Mutations in a minibinder against a transposase IS200-like protein

The starting design is a helical, phenylalanine-rich minibinder of 64 residues that has no reliably modelled position on its target, a transposase IS200-like domain-containing protein from Bacteroidota. All structures and binding outcomes here come from computation, not experiment.

Target, possibly one domain of the protein: MKLQDGDLFHVYNRGNNSQKIFFERANYLYFLRKVGSELIPFADILCYCLMPNHFHFLLRPKNGVDEEYHPLSFAIGNLISSYSQAMNRRYHRSGSFFQQGTKAKLLTKDGYYAYTCFQYIHWNPVAARIVQELHQWPYSSYCDYAGLRNGKLPSKEWAFRLLDVTSDPAQFIEDSEGFRDWSFDLSRIY

Starting design: MSLREFLERLRFGHSFSFREFFKEFREAFKELAREHGGENSPFLKRFRFEIFFELIELVEESSR

Co-folded model of the target and the binder:
């Protein structure tokens, strides 16, 4: 995984055998706190979604010091390992929750694929039929863009600048609805 | 705008922001759909995806 400052990456992983990695609200919130402490020093997060058995981030690496090895790569590994250890302790289990090797796919520097990925990430819970509307899933960044929450985890200004995501919440909601029913087709790409 | 007008602007190098591109595509597709049984036609939904990504590839090829 060759991460480079200023590029955009779709970063994702899922549970072994597609098993759940988040069992209750406290797990989601713990993971998000770890994301804030572990990843933010080395990435801006444009959007995210935590699903019961997988997660997605759209990341912009920063503070790299070496072309061959970006500290974000280590930070992702540490996040996965420390979360697995915490869950093993809490639920009296062993081993890793996650498949080997978190995926990171470079998106093109043109905004089209990155914007479509942004939308795909937010639509995951509706496409999985866990909720019927985007705002009903608390473990994605959708509500921060829609003006329904003021979380600090997403770097909204980078999404406005690089992806042409609107800063107007009403327009953001309308734009997002244009991607309803696209998730199956988009999963072929992301 | 019509699908033809949208394609002509893309072909002749008009730059759309991505939001603008997606909005114009949706409007063009709605016009086409009105002529062919509405936006919810299974036939037209299938072509929506294929047309959309072919247009993205066209735009990216033109900008390289």
């Amino acid at each position: 995984m060759k991460l480079q400052d200023g590029d955009l990456f779709h970063v994702y992983n899922r549970g072994n055998n597609s098993q759940k990695i988040f069992f209750e609200r406290a797990n989601y919130l713990y993971f998000l706190r770890k994301v804030g402490s572990e990843l933010i020093p080395f990435a801006d997060i444009l959007c995210y979604c935590l699903m019961p058995n997988h997660f997605h981030f759209l990341l912009r690496p920063k503070n790299g010091v070496d072309e061959e090895y970006h500290p974000l790569s280590f930070a992702i590994g540490n996040l996965i390992s420390s979360y697995s250890q915490a869950m093993n302790r809490r639920y009296h289990r062993s081993g890793s929750f996650f498949q080997q090797g978190t995926k990171a796919k470079l998106l093109t520097k043109d905004g089209y694929y990155a914007y479509t990925c942004f939308q795909y990430i937010h639509w995951n819970p509706v496409a999985a039929r866990i909720v019927q509307e985007l705002h009903q899933w608390p473990y994605s960044s959708y509500c921060d863009y829609a003006g329904l929450r003021n979380g600090k985890l997403p770097s909204k200004e980078w999404a406005f600048r690089l992806l042409d995501v609107t800063s107007d919440p009403a327009q953001f909601i309308e734009d997002s609805e244009g991607f309803r029913d696209w998730s199956f087709d988009l999963s072929r790409i992301y | 705008m019509s699908l033809r007008e949208f394609l002509e602007r893309l072909r002749f190098g008009h730059s759309f922001s991505f939001r603008e591109f997606f909005k114009e595509f949706r409007e063009a597709f709605k016009e086409l759909a009105r002529e062919h049984g509405g936006e919810n036609s299974p036939f037209l939904k299938r072509f929506r995806f294929e047309i959309f990504f072919e247009l993205i590839e066209l735009v990216e090829e033109s900008s390289r």

Each round mutates the best design so far, called the parent sequence, and is compared with it. Residues numbered above 100 belong to the target, and all others to the binder.

Round 1 makes Phe18→Ser in the binder's second helix, where the old residue has no assignable contacts. The mutation is predicted to be harmless but no help, and the parent stays. Placement remains uncertain, so simply removing the bulky ring seems to achieve little.

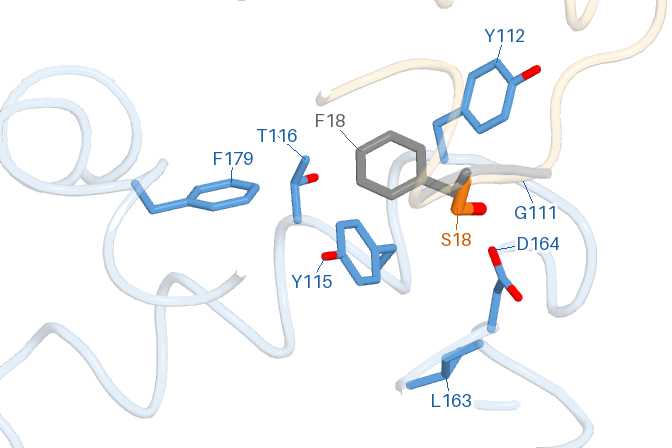
Phe18→Ser with target Tyr112, Tyr115 and Leu163, showing the old side chain in gray, the new one in orange and target residues in blue. Only one of the repeated predictions is pictured each time, with dashes for its possible hydrogen bonds; only those that persist from model to model count as bonds in the text.

Round 2 tries Arg19→Leu at the next position, also without known partners. Computed binding goes down, and the mutation is dropped. Leucine removes a positive charge, but with neither design reliably placed, no contact explains the result.

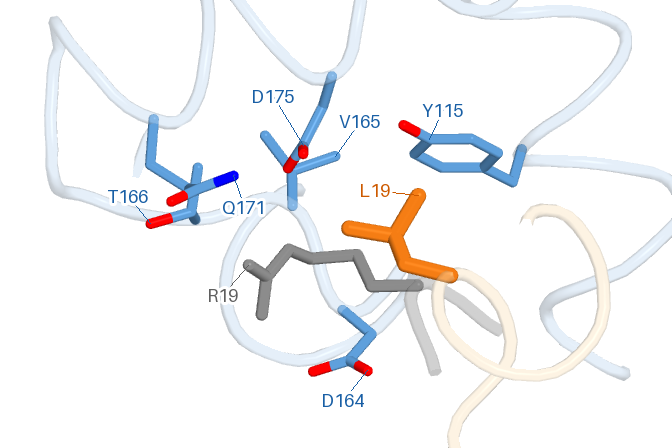
Arg19→Leu with target Tyr115, Asp164 and Asp175.

Round 3 combines Glu57→Lys and Glu60→Thr in the third helix, where contacts are likewise undefined. The predicted effect is neutral, and the parent is retained. Despite the shift toward positive charge, the binder still finds no definite position.

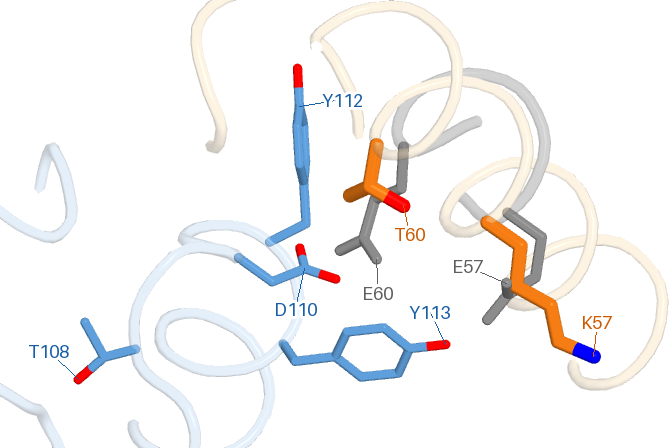
Glu57→Lys and Glu60→Thr with target Thr108, Asp110, Tyr112 and Tyr113.

Round 4 introduces Phe18→Pro, replacing a ring that still has no defined partner. This is predicted to be helpful, and the variant becomes the parent. The binder now has a credible placement, with Pro18 against the target's Gly111, Tyr112, Tyr115 and Leu163. Proline suits the first turn of a helix and may steady it while supplying a compact nonpolar surface, which serine could not do.

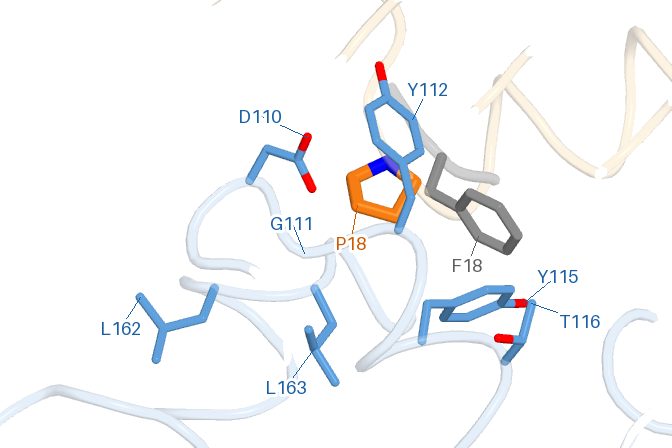
Phe18→Pro with target Gly111, Tyr112, Tyr115 and Leu163.

In round 5, Arg48→Ala shortens a third-helix side chain that lies against the target's Trp182. The predicted effect is negative, so arginine stays. The placement becomes uncertain again, perhaps because a methyl group cannot cover the indole ring as a long, cationic side chain can.

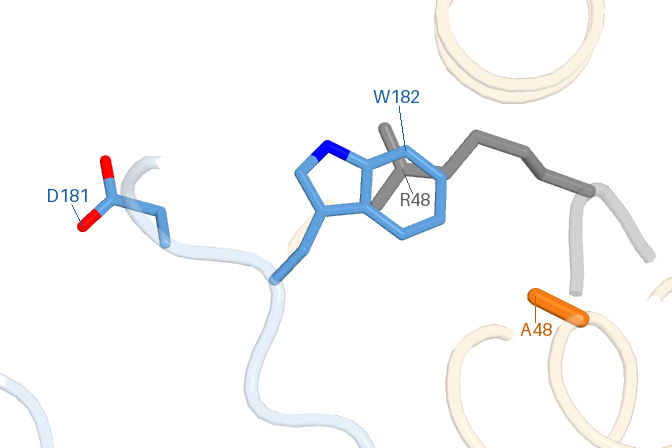
Arg48→Ala with target Asp181 and Trp182.

Round 6 makes Phe22→Leu, at a second-helix ring nestled among the target's Tyr115, Gly178, Phe179 and Trp182. Computed binding goes down sharply, and the mutation is discarded. No dependable binding mode remains. Leucine is hydrophobic too, so this aromatic pocket probably needs the size and flat face of a ring.

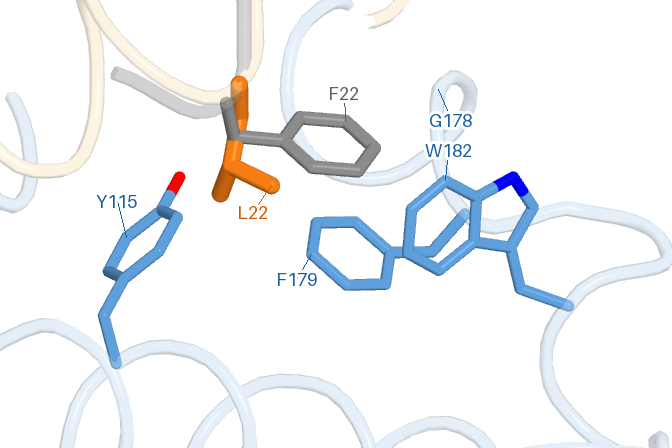
Phe22→Leu with target Tyr115, Gly178, Phe179 and Trp182.

Round 7 tests Arg19→Tyr. In the current parent, the arginine rests on the target's Tyr115 and forms salt bridges with Asp164 and Asp175. The mutation is predicted to be very harmful and is not kept. The model no longer settles on a placement, plausibly because tyrosine, like leucine earlier, offers these aspartates no positive charge.

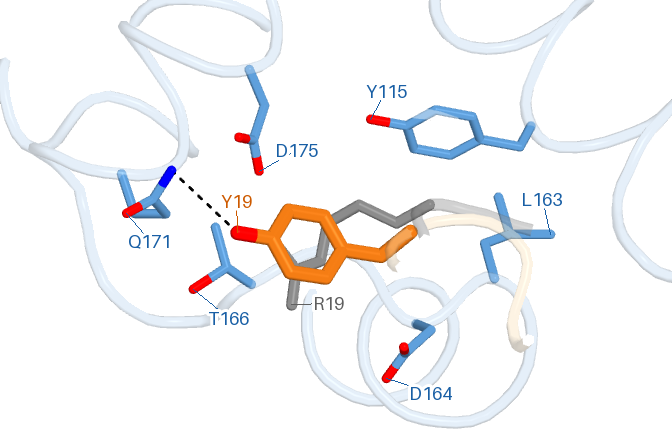
Arg19→Tyr with target Tyr115, Asp164 and Asp175.

Round 8 makes Pro18→Met, replacing the ring that meets the target's Gly111, Tyr112, Tyr115 and Leu163. Computed binding goes down, and proline is retained. Placement is uncertain with methionine, as it was with phenylalanine and serine, suggesting that proline's rigidity and shape matter more than hydrophobicity alone.

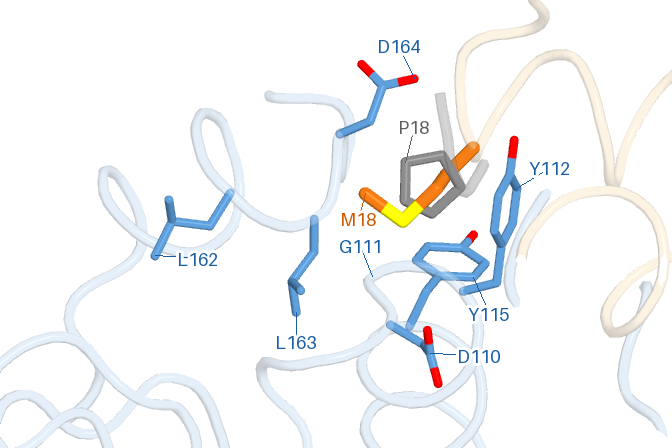
Pro18→Met with target Gly111, Tyr112, Tyr115 and Leu163.

Round 9 pairs Phe16→Met with Lys23→Pro. Phe16, in a loop, hydrogen-bonds through its backbone to the target's Tyr112, while Lys23 only grazes Asp175. Together they are predicted to be harmful, and neither is kept. The variant cannot be placed reliably. A proline this far into the second helix could disrupt it, although the two effects cannot be separated.

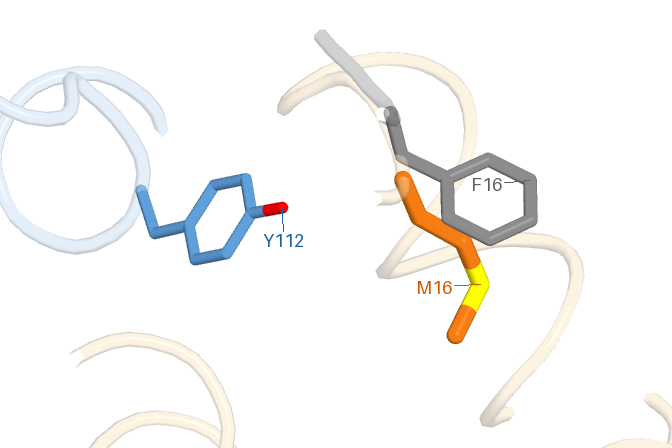
Phe16→Met with target Tyr112.

In round 10, Phe21→Val alters a second-helix residue that leans on the target's Tyr112. The predicted effect is negative, leaving the parent unchanged. The binding position is no longer well defined. Valine probably falls short of the tyrosine, and its branched side chain is also less suited to a helix.

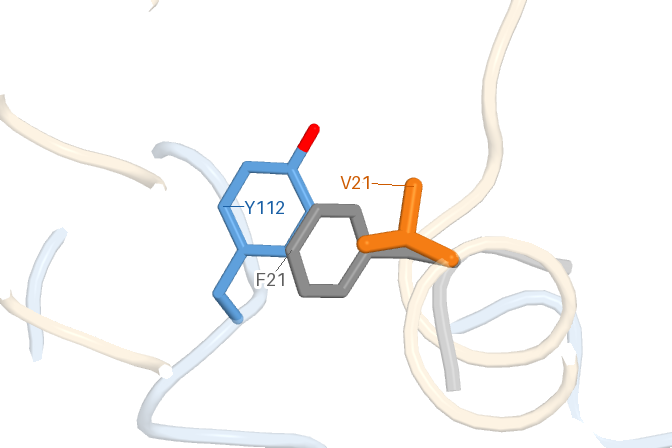
Phe21→Val with target Tyr112.

Round 11 tries Arg19→Thr, again at the residue that contacts the target's Tyr115 and bridges Asp164 and Asp175. Computed binding goes down steeply, so arginine remains. The complex loses its defined arrangement. Nonpolar, aromatic and small polar replacements have now each fared worse, which points to a need for arginine's charge and reach.

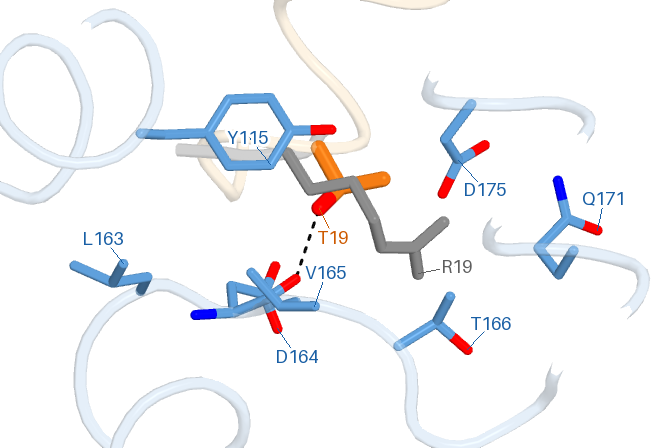
Arg19→Thr with target Tyr115, Asp164 and Asp175.

Round 12 makes Ile56→Trp, where the third helix meets the target's Tyr112 and Tyr113. This is predicted to be harmful and is set aside. No trustworthy placement results, possibly because the indole is too large for the space beside the tyrosines.

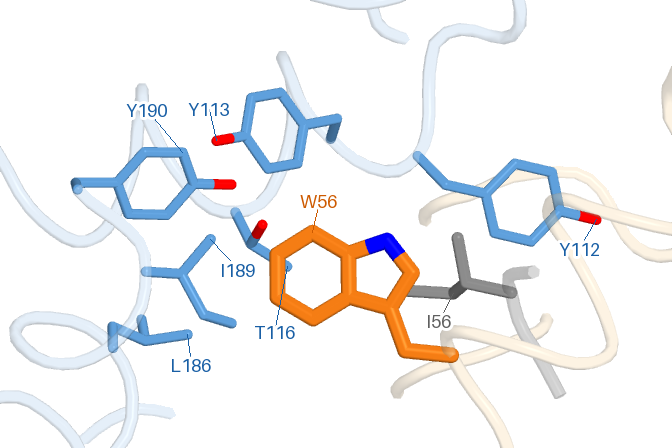
Ile56→Trp with target Tyr112 and Tyr113.

Round 13 introduces Phe49→Val, at a third-helix ring touching the target's Trp182 and Asp185. The predicted effect is strongly positive, and this becomes the parent sequence. Valine keeps the same partners, while the binder's Phe53 gains contact with the target's Tyr190. The smaller side chain may let the helix seat better, though the contacts alone hardly explain so large a gain.

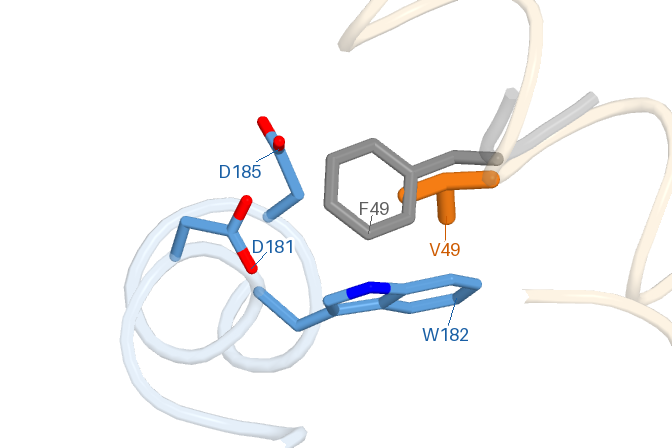
Phe49→Val with target Trp182 and Asp185.

Round 14 combines Phe53→Trp and Glu60→Asp. Phe53 lies against the target's Tyr113, Leu186, Ile189 and Tyr190. Glu60 hydrogen-bonds to Thr108 and touches Tyr112 and the similarly charged Asp110. The pair is predicted to be very harmful and is rejected. Trp53 keeps Tyr113 and Ile189 but trades Leu186 and Tyr190 for Thr116 and Arg188, while Asp60 retains only the unfavorable closeness to Asp110. Farther away, the binder's Pro18 and Arg19 shift from Leu163 toward Asp164, and Ser17 loses its packing against Asp164. An oversized ring, a shortened acid or both may be responsible.

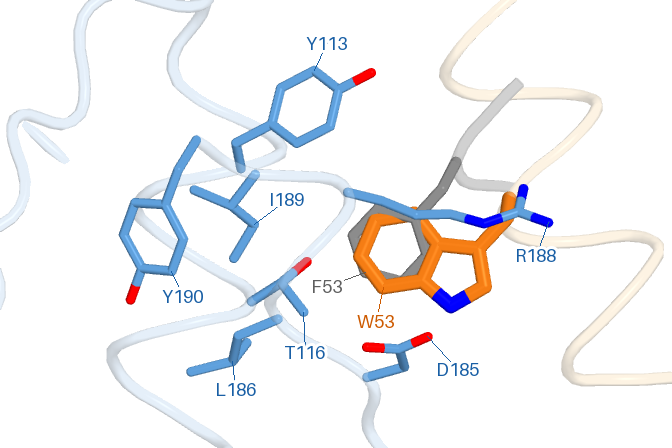
Phe53→Trp with target Tyr113, Thr116, Leu186, Arg188, Ile189 and Tyr190.

Round 15 makes Phe52→Tyr and Val59→Ala in the third helix. Phe52 contacts the target's Thr116 and Trp182, and Val59 contacts Tyr112. Computed binding goes up, and both mutations are carried forward. Those contacts persist, Tyr52 adds a hydrogen bond to Thr116, and the binder's Arg46 is no longer close to the target's like-charged Arg188. The new hydroxyl and alanine's preference for helices could each contribute, but neither mutation is tested alone.

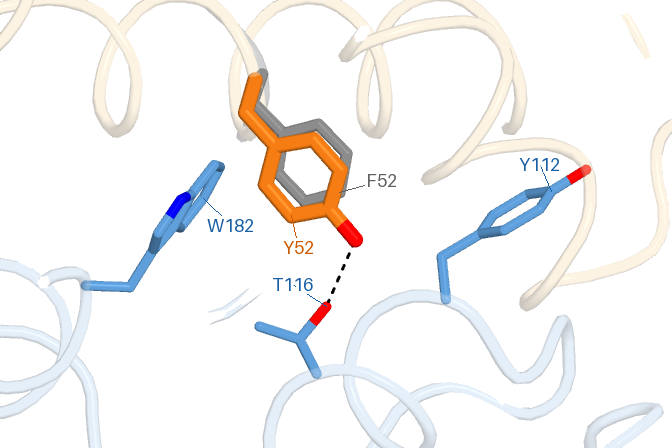
Phe52→Tyr with target Tyr112, Thr116 and Trp182.

The round 15 design is the best overall, carrying Phe18→Pro, Phe49→Val, Phe52→Tyr and Val59→Ala. Its interface is confidently modelled, and its predicted binding is far better than that of the start.

Final design: MSLREFLERLRFGHSFSPREFFKEFREAFKELAREHGGENSPFLKRFRVEIYFELIELAEESSR

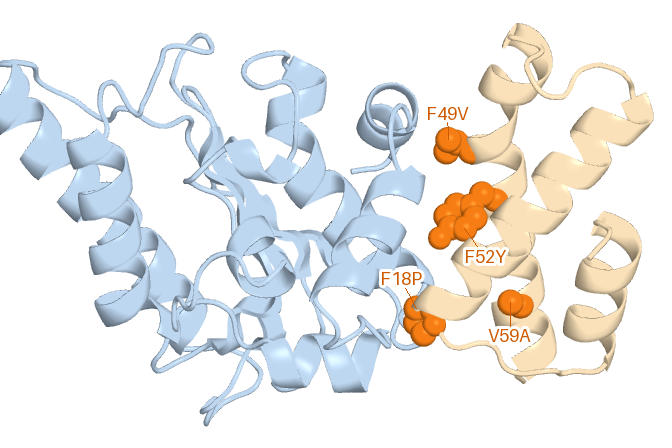
The whole final complex, with the target in pale blue, the binder in pale orange and side chains that differ from the start as orange spheres.

The predictions favor a binder that covers the target's aromatic patch, centered on Tyr112, Tyr115 and Trp182, and complements the acidic residues beside it. On the binder's second helix, they favor a rigid proline at position 18, arginine at 19 to reach Asp164 and Asp175, and phenylalanine at 21 and 22. On the third, they favor a long arginine at 48 against Trp182, a compact valine at 49 and a moderately sized isoleucine at 56. With less certainty, because the evidence comes from paired mutations, they favor tyrosine at 52 to hydrogen-bond with Thr116, phenylalanine at 53, alanine at 59 and glutamate rather than aspartate at 60.

The clearest things to avoid, by these predictions, are an uncharged residue at 19 and a smaller aliphatic one at 22. Trimming positions 21 or 48 and placing tryptophan at 56 are also disfavored, as, more tentatively, are tryptophan at 53 and proline within the second helix at 23.